Researcher: The binder covers a mostly helical surface on an acyl carrier protein from an unclassified Streptomyces, where a hydrophobic patch lies beside a cluster of acidic side chains. The binder has 85 residues.

The target sequence is MSGPPPDRDRARETTQAMARIVAARLERSGVRGIPADALSDDPRLSRLDFAALGLNSVDWMGLATEVEDAFGIELPDEVLLDPEHRSVAGWSEHVHHLIRPRTATAAEPERGIDDDARGKKGDPCE

The starting binder is SRKEFRESLEEIYEKFKEFDGDPEERIEFLREELKEKLKSLPNPSKRAFRNVEQLGFVLEEYKENPDMDIDEQIENFLDLIEEVQ

Predicted structure:
């Protein structure tokens, strides 16, 4: 009931969206039927390496494309390949980090909102 | 045309299967062949170029599972390229 949820709720939404993408890929590949809710909510599954879930390297490339399109970002290949973070949780952490500062800035150019208070000279952010 | 592109990919695949080298050398050969082919197209896909640069994913998969059939995985990769282009 309180005000808008903070960064944690956005991180959870990122993980849930990631889990849906990965679950759909698992189903299309015929490897496993793991529901998206399980991939997002069970740490044993969300932290499991995509290779251990049975996804192969072509699947990782397809996932990368879908994730980058869904979130409007580009992840470096080094991030995508890192076996320590090549998982629903690991990619979600990187995606969330990239979206948080850029989404807030790009969607709303708040830096120019207060055009008279530059002085006091500037932005009245105190 | 799409048929001509698929036939080019099939030719590249045959060269890859015959290329004598370790997996990294074979993947680098493939990367160069595919980049040359994509550059020759009137409207090459940026996604296809990115996926060609991502052939290192296949090498990492092979390092993690040396019993992997690299030829089969490259065939799957070329199917992705045909779809993306």
């Amino acid at each position: 009931m309180s005000g808008p949820p903070p960064d944690r709720d956005r991180a959870r939404e990122t993980t849930q969206a990631m889990a849906r993408i990965v679950a759909a890929r698992l189903e299309r590949s015929g490897v496993r039927g793991i529901p998206a809710d399980a991939l997002s909510d069970d740490p044993r599954l969300s932290r499991l390496d995509f290779a251990a879930l049975g996804l192969n390297s072509v699947d990782w490339m397809g996932l990368a494309t879908e994730v980058e399109d869904a979130f409007g970002i580009e992840l470096p290949d080094e991030v995508l390949l890192d076996p320590e973070h090549r998982s629903v949780a690991g990619w979600s952490e990187h995606v969330h980090h990239l979206i948080r500062p850029r989404t807030a800035t790009a969607a709303e150019p708040e830096r120019g909102i207060d055009d008279d208070a530059r002085g006091k000279k500037g932005d009245p952010c105190e | 045309s799409r048929k001509e592109f698929r036939e080019s990919l099939e030719e590249i695949y045959e060269k890859f299967k015959e290329f004598d080298g370790d997996p990294e050398e074979r993947i680098e050969f493939l990367r160069e062949e595919l980049k040359e082919k994509l550059k020759s197209l009137p409207n090459p896909s940026k996604r296809a170029f990115r996926n060609v640069e991502q052939l290192g994913f296949v090498l990492e998969e092979y390092k993690e599972n040396p019993d992997m059939d690299i030829d089969e995985q490259i065939e799957n990769f070329l199917d992705l390229i045909e779809e993306v282009q």

How do they meet?

Modeller: Through the binder's third and fourth helices. Its F57 lies on target W60, M61, L80 and L81, while its R47 and R50 face the acidic cluster. The structures are computed, and every change in binding is a prediction about that interface, not a measurement.

Researcher: The starting binder is our baseline for round one. Is E61Q tolerated without loss of affinity?

Modeller: No, affinity is predicted to drop. On helix 3, glutamine keeps the glutamate's hydrogen bonds to target S57 and its packing on N56, but loses W60. Binder E64 also loses its salt bridge to target R86, so removing the charge may unsettle neighbouring contacts. E61 stays.

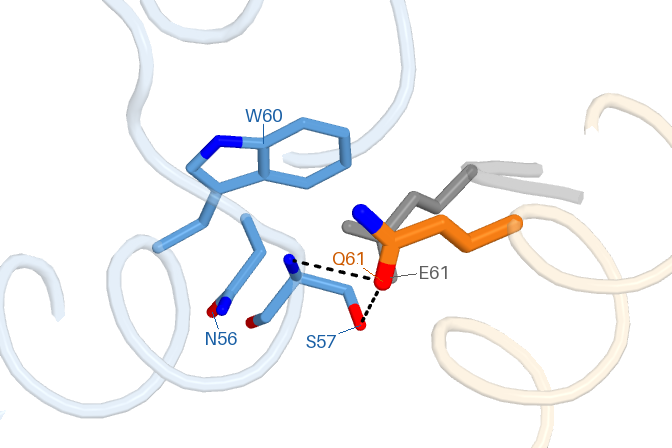
E61Q beside target N56, S57 and W60, with the old side chain gray, the new one orange and target residues blue. Each close-up shows one of several predicted models, with close polar atoms joined by dashes; some don't hold up in repeat predictions, and the text doesn't count them.

Researcher: Assuming the Q73R variant were built, would it beat the baseline?

Modeller: Most likely, yes, going by the prediction. This helix 4 glutamine hydrogen-bonds to target N56 and S57 and packs on N56 and V58. Arginine keeps only the packing, so the contacts don't explain the gain, though positive charge may suit this acidic target. Q73R joins the baseline.

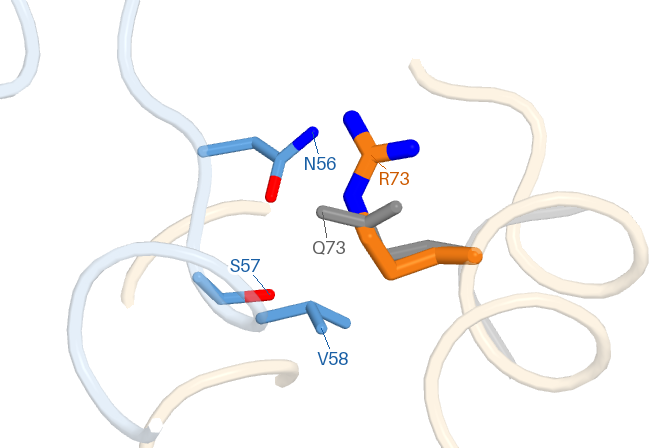
Q73R with target N56, S57 and V58.

Researcher: Were the binder to carry N76M, how would it fare?

Modeller: Likely on par with the baseline, as modelled. The helix 4 asparagine only grazes target V58, and methionine merely brushes N56 as well. Extra hydrophobic length seems to find little to rest on, and N76 stays.

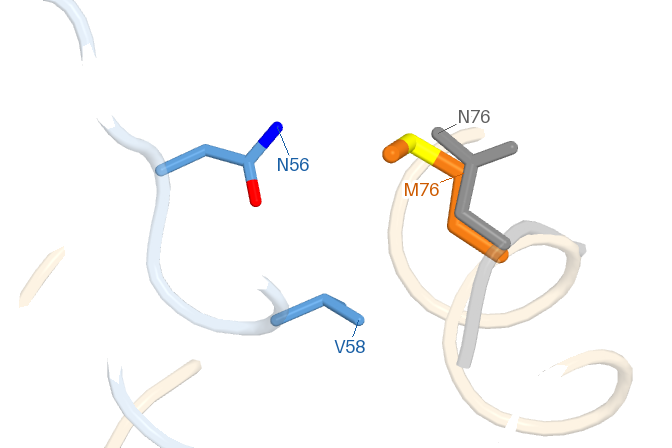
N76M with target N56 and V58.

Researcher: Is R47Q harmful or helpful?

Modeller: Very harmful, by the prediction. The helix 3 arginine packs on target T65 and forms a salt bridge with D69. With glutamine, no reliable binding arrangement emerges, so there are no new contacts to compare, and I can't pin the drop on the missing bridge. R47 stays.

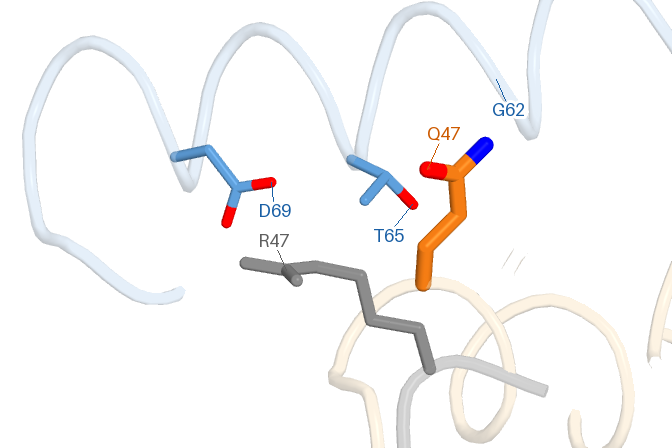
R47Q with target G62, T65 and D69.

Researcher: Does the binder tolerate R73F without losing affinity?

Modeller: No, the predicted loss is large. Arginine rests on target N56 and V58, phenylalanine on N56 alone. Binder F57 and E61 also lose contact with target W60. A rigid, uncharged ring may sit poorly at this partly polar spot. We keep R73.

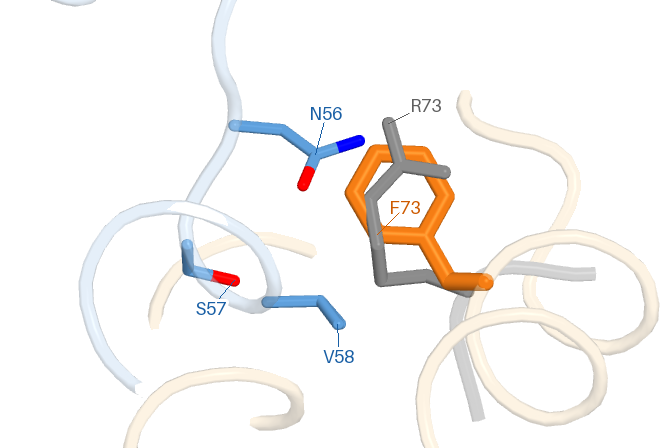
R73F with target N56, S57 and V58.

Researcher: If the F57K variant were built, would it bind better than the baseline?

Modeller: Probably not; it is expected to fall far short. From helix 3, phenylalanine covers target W60, M61, D77, L80 and L81, while lysine reaches only L81. A new salt bridge between binder K46 and target E74 doesn't compensate. The hydrophobic patch seems a poor place for a charge, and F57 stays.

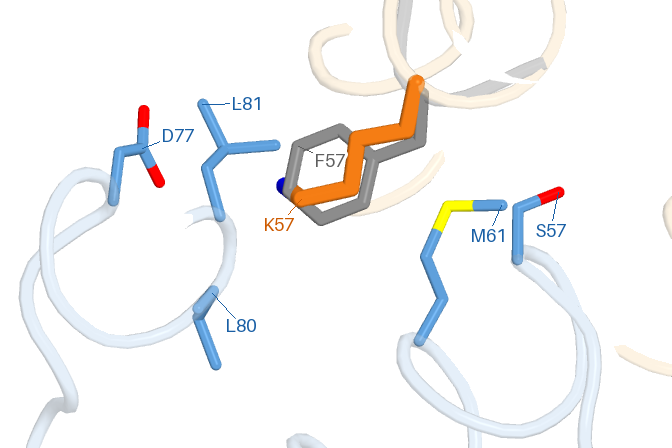
F57K with target S57, M61, D77, L80 and L81, the old binder laid onto the new pose.

Researcher: How would a binder carrying R73I fare?

Modeller: Far worse than the baseline, in the prediction. Isoleucine packs on target N56 and V58 just as arginine does, so the contacts don't account for it. I infer that arginine offers something beyond packing, perhaps charge or reach. It stays.

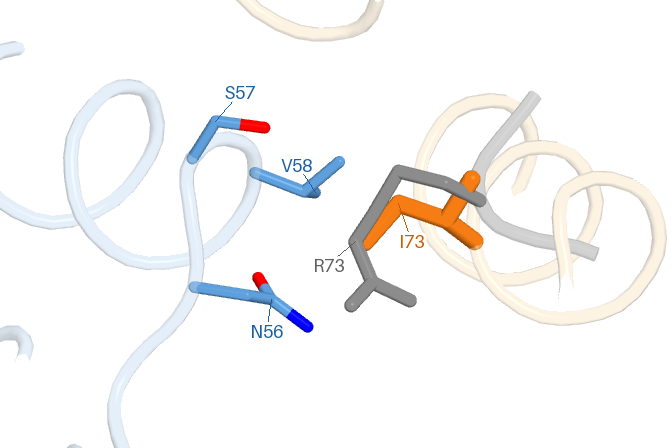
R73I with target N56, S57 and V58.

Researcher: Does R73A harm or help?

Modeller: It is predicted to do great harm. Alanine loses arginine's packing on target N56 and only skims V58. A methyl group is presumably too short to cover this spot, and it has no charge either. R73 remains.

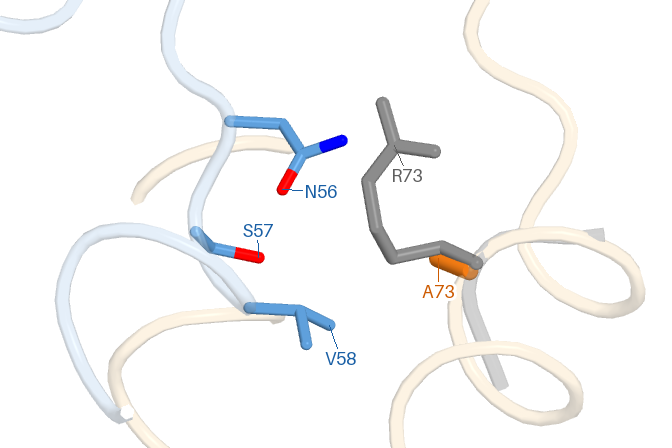
R73A with target N56, S57 and V58.

Researcher: Is N51D tolerated with affinity intact?

Modeller: No, computed affinity falls. The helix 3 asparagine lightly touches target M61 and T65. Aspartate gains a hydrogen bond to T65, but binder Q54 comes off target M61 and binder F57 off target D77. Negative charge facing an acidic surface may cost more than the bond returns. N51 stays.

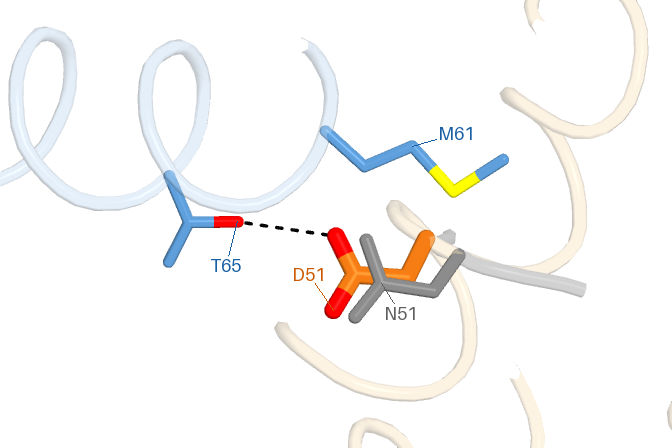
N51D with target M61 and T65.

Researcher: Suppose V58I were built. Would it beat the baseline?

Modeller: Probably not; it is predicted to fall short. The binder's V58, on helix 3, grazes target S57 and M61. Isoleucine packs properly on M61, but binder F57 loses contact with target D77. The added bulk may nudge that neighbouring ring, so we keep valine.

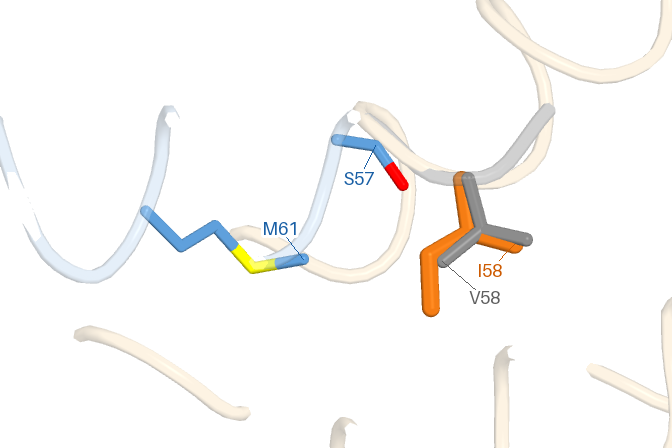
Binder V58I with target S57 and M61.

Researcher: With F57L, how would the binder compare?

Modeller: It is expected to be about level with the baseline. Leucine keeps phenylalanine's packing on target W60, M61, L80 and L81, losing only D77. Binder Q54 trades its hydrogen bond to target D77 for contact with target L80. The patch apparently accepts a nonpolar side chain without a ring. With nothing gained, F57 stays.

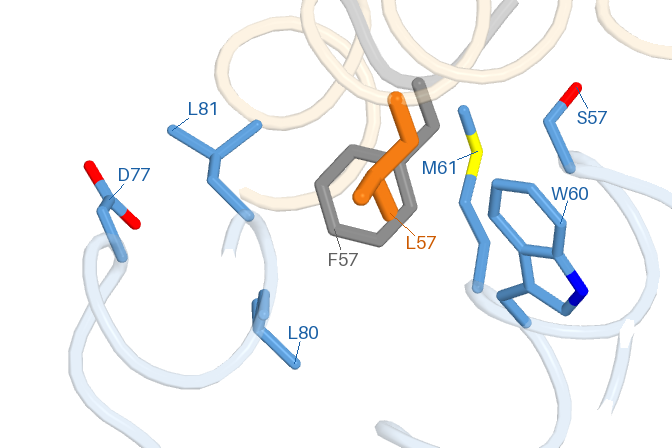
F57L with target S57, W60, M61, D77, L80 and L81.

Researcher: Is F57Y harmful or helpful?

Modeller: Strongly harmful, as computed. Tyrosine keeps the same hydrophobic partners and adds a hydrogen bond to the backbone of target L80, but loses D77, and binder Q54 leaves target M61. The hydroxyl may be costly to bury or awkward to fit. With lysine and leucine, that suggests this position wants a wholly nonpolar side chain. F57 remains.

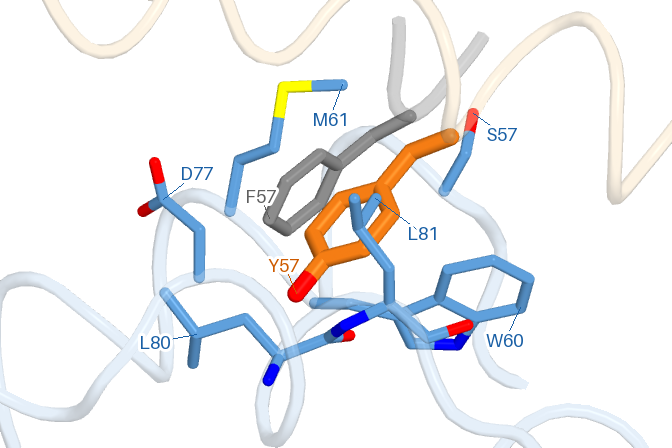
F57Y with target S57, W60, M61, D77, L80 and L81.

Researcher: Can the binder take E64K without loss of affinity?

Modeller: No, predicted affinity drops sharply. This helix 3 glutamate forms a salt bridge with target R86, although it also lies near the like-charged target D49. Lysine makes no lasting contact, and binder E61 loses target W60. Pairing with R86 seems to matter more than any repulsion from D49, so E64 stays.

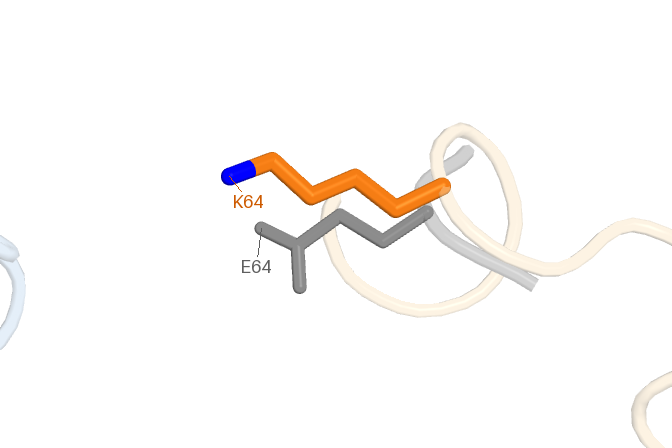
E64K, with the old binder laid onto the new pose and no target residue close enough to be drawn.

Researcher: Assuming R73H were built, would it outdo the baseline?

Modeller: Probably not; it is modelled as weaker. Histidine keeps target N56 but loses V58, as does binder L80. It suffers less than phenylalanine, isoleucine or alanine, perhaps because it is polar, yet it is shorter than arginine and mostly uncharged. R73 stays.

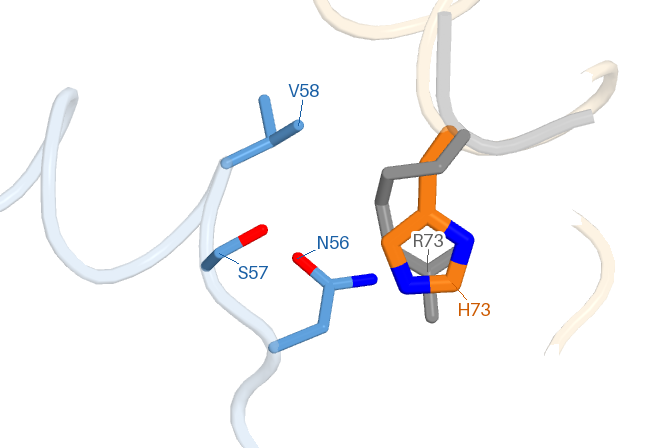
R73H with target N56, S57 and V58.

Researcher: Were the binder to carry Q54M, how would it do?

Modeller: Likely better than the baseline, the prediction says. On helix 3, glutamine packs on target M61 and hydrogen-bonds to D77. Methionine gives up that bond, keeps M61 and adds A64, while binder R50 gains packing on target T65. A flexible nonpolar chain probably suits M61 and A64 better than an amide does. The baseline now carries Q73R+Q54M.

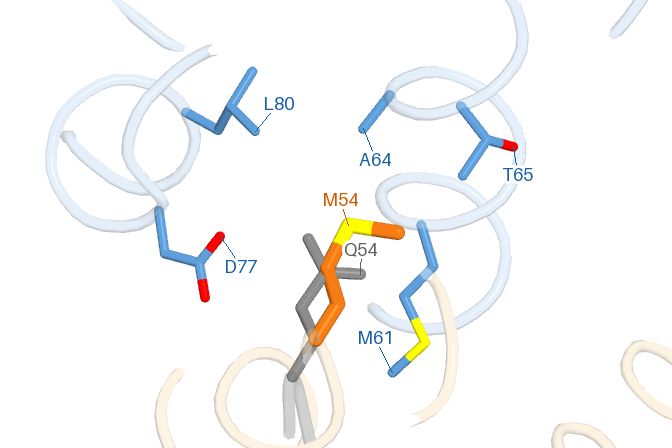
Q54M with target M61, A64, T65, D77 and L80.

Researcher: Does R50K help or harm?

Modeller: It is predicted to harm binding badly. The helix 3 arginine bridges to target E68, E74 and D77, hydrogen-bonds to the L75 backbone and packs on T65. Lysine loses E74 and T65, and the binder shifts, giving up contacts with target V58 and L81. The charge is unchanged, so arginine's broad guanidinium group, able to engage several partners at once, is probably what counts. R50 stays.

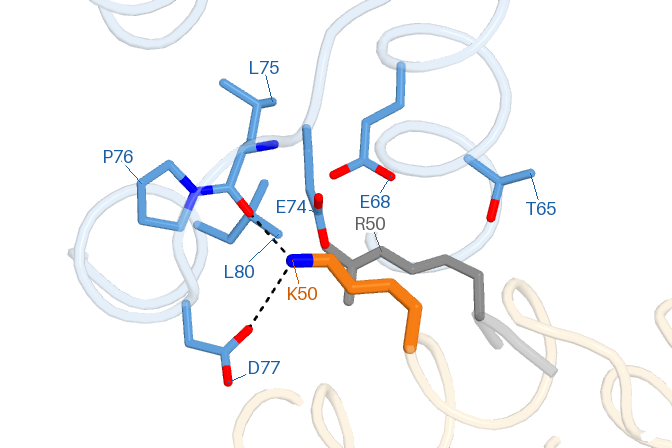
R50K with target T65, E68, E74, L75 and D77.

Researcher: Is N51L tolerated without loss of affinity?

Modeller: Yes, with predicted affinity about unchanged. Leucine turns asparagine's glancing contacts with target M61 and T65 into packing, but binder E53 ends up near the like-charged target E74. Those effects may cancel. The position seems to accept a neutral residue more readily than aspartate, and N51 stays.

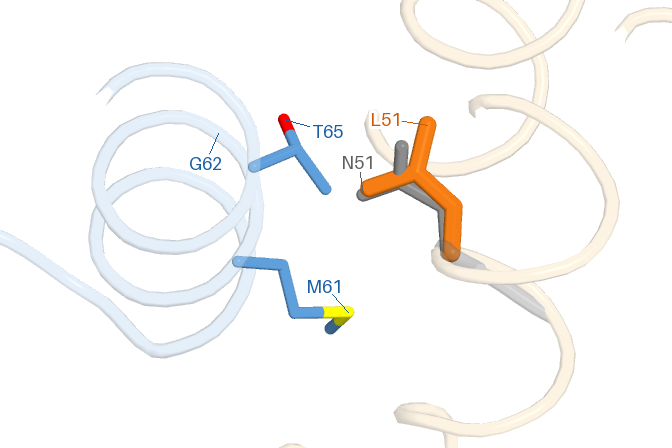
N51L with target M61, G62 and T65.

Researcher: If R47A were built, would it beat the baseline?

Modeller: Probably not; they are predicted to be about even. Alanine loses the salt bridge to target D69 and makes no stable contact. Binder N51 gains a hydrogen bond to target T65, while binder R50 stops packing there. So the bridge looks dispensable on this baseline. Glutamine's large drop came before Q54M, and the contacts don't explain the difference. R47 stays.

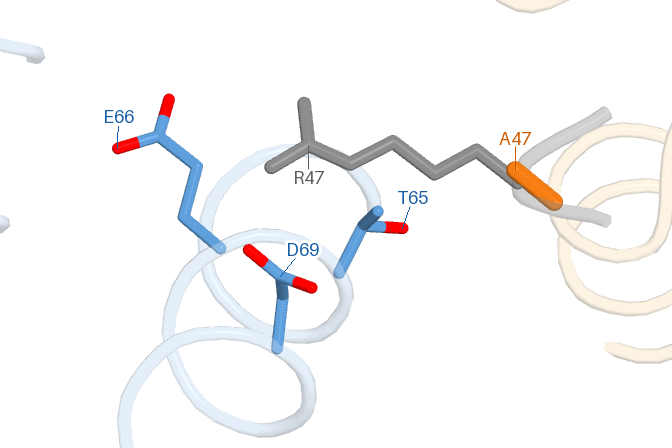
R47A with target T65, E66 and D69.

Researcher: Which design comes out best overall?

Modeller: The one with Q54M+Q73R. It is predicted to bind far better than the starting binder, and its interface is modelled with confidence.

Its sequence is SRKEFRESLEEIYEKFKEFDGDPEERIEFLREELKEKLKSLPNPSKRAFRNVEMLGFVLEEYKENPDMDIDERIENFLDLIEEVQ

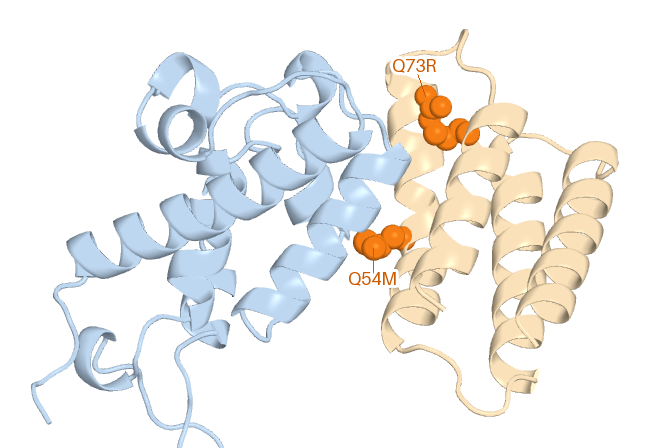
The whole final complex, with the target pale blue, the binder pale orange and the side chains that differ from the start as orange spheres.

Researcher: What does this target want from a binder, then?

Modeller: The predictions favor a nonpolar centre with specific charges around it. Binder position 57 wants phenylalanine or leucine against target W60, M61, L80 and L81, and position 54 does better with methionine against target M61 and A64. Binder F77 and L80 add packing on target M61 and V58, though neither is varied here.

Around that centre, they favor arginine at binder position 50 for the target's E68, E74 and D77, and arginine at 73 over target N56 and V58. Glutamate is preferred at binder 61, bonding to target S57, and at binder 64, pairing with target R86. Positive charge therefore has to be placed locally, even on an acidic target.

They disfavor lysine or tyrosine at binder 57, lysine at 50 or 64, aspartate at 51, glutamine at 47 or 61, and short or ring-shaped side chains at 73. Extra hydrophobic bulk brings no predicted gain at binder 51 or 76, and a loss at 58. Nor is a new hydrogen bond enough: the substitutions that form one directly are predicted to weaken binding, while both that are kept give hydrogen bonds up.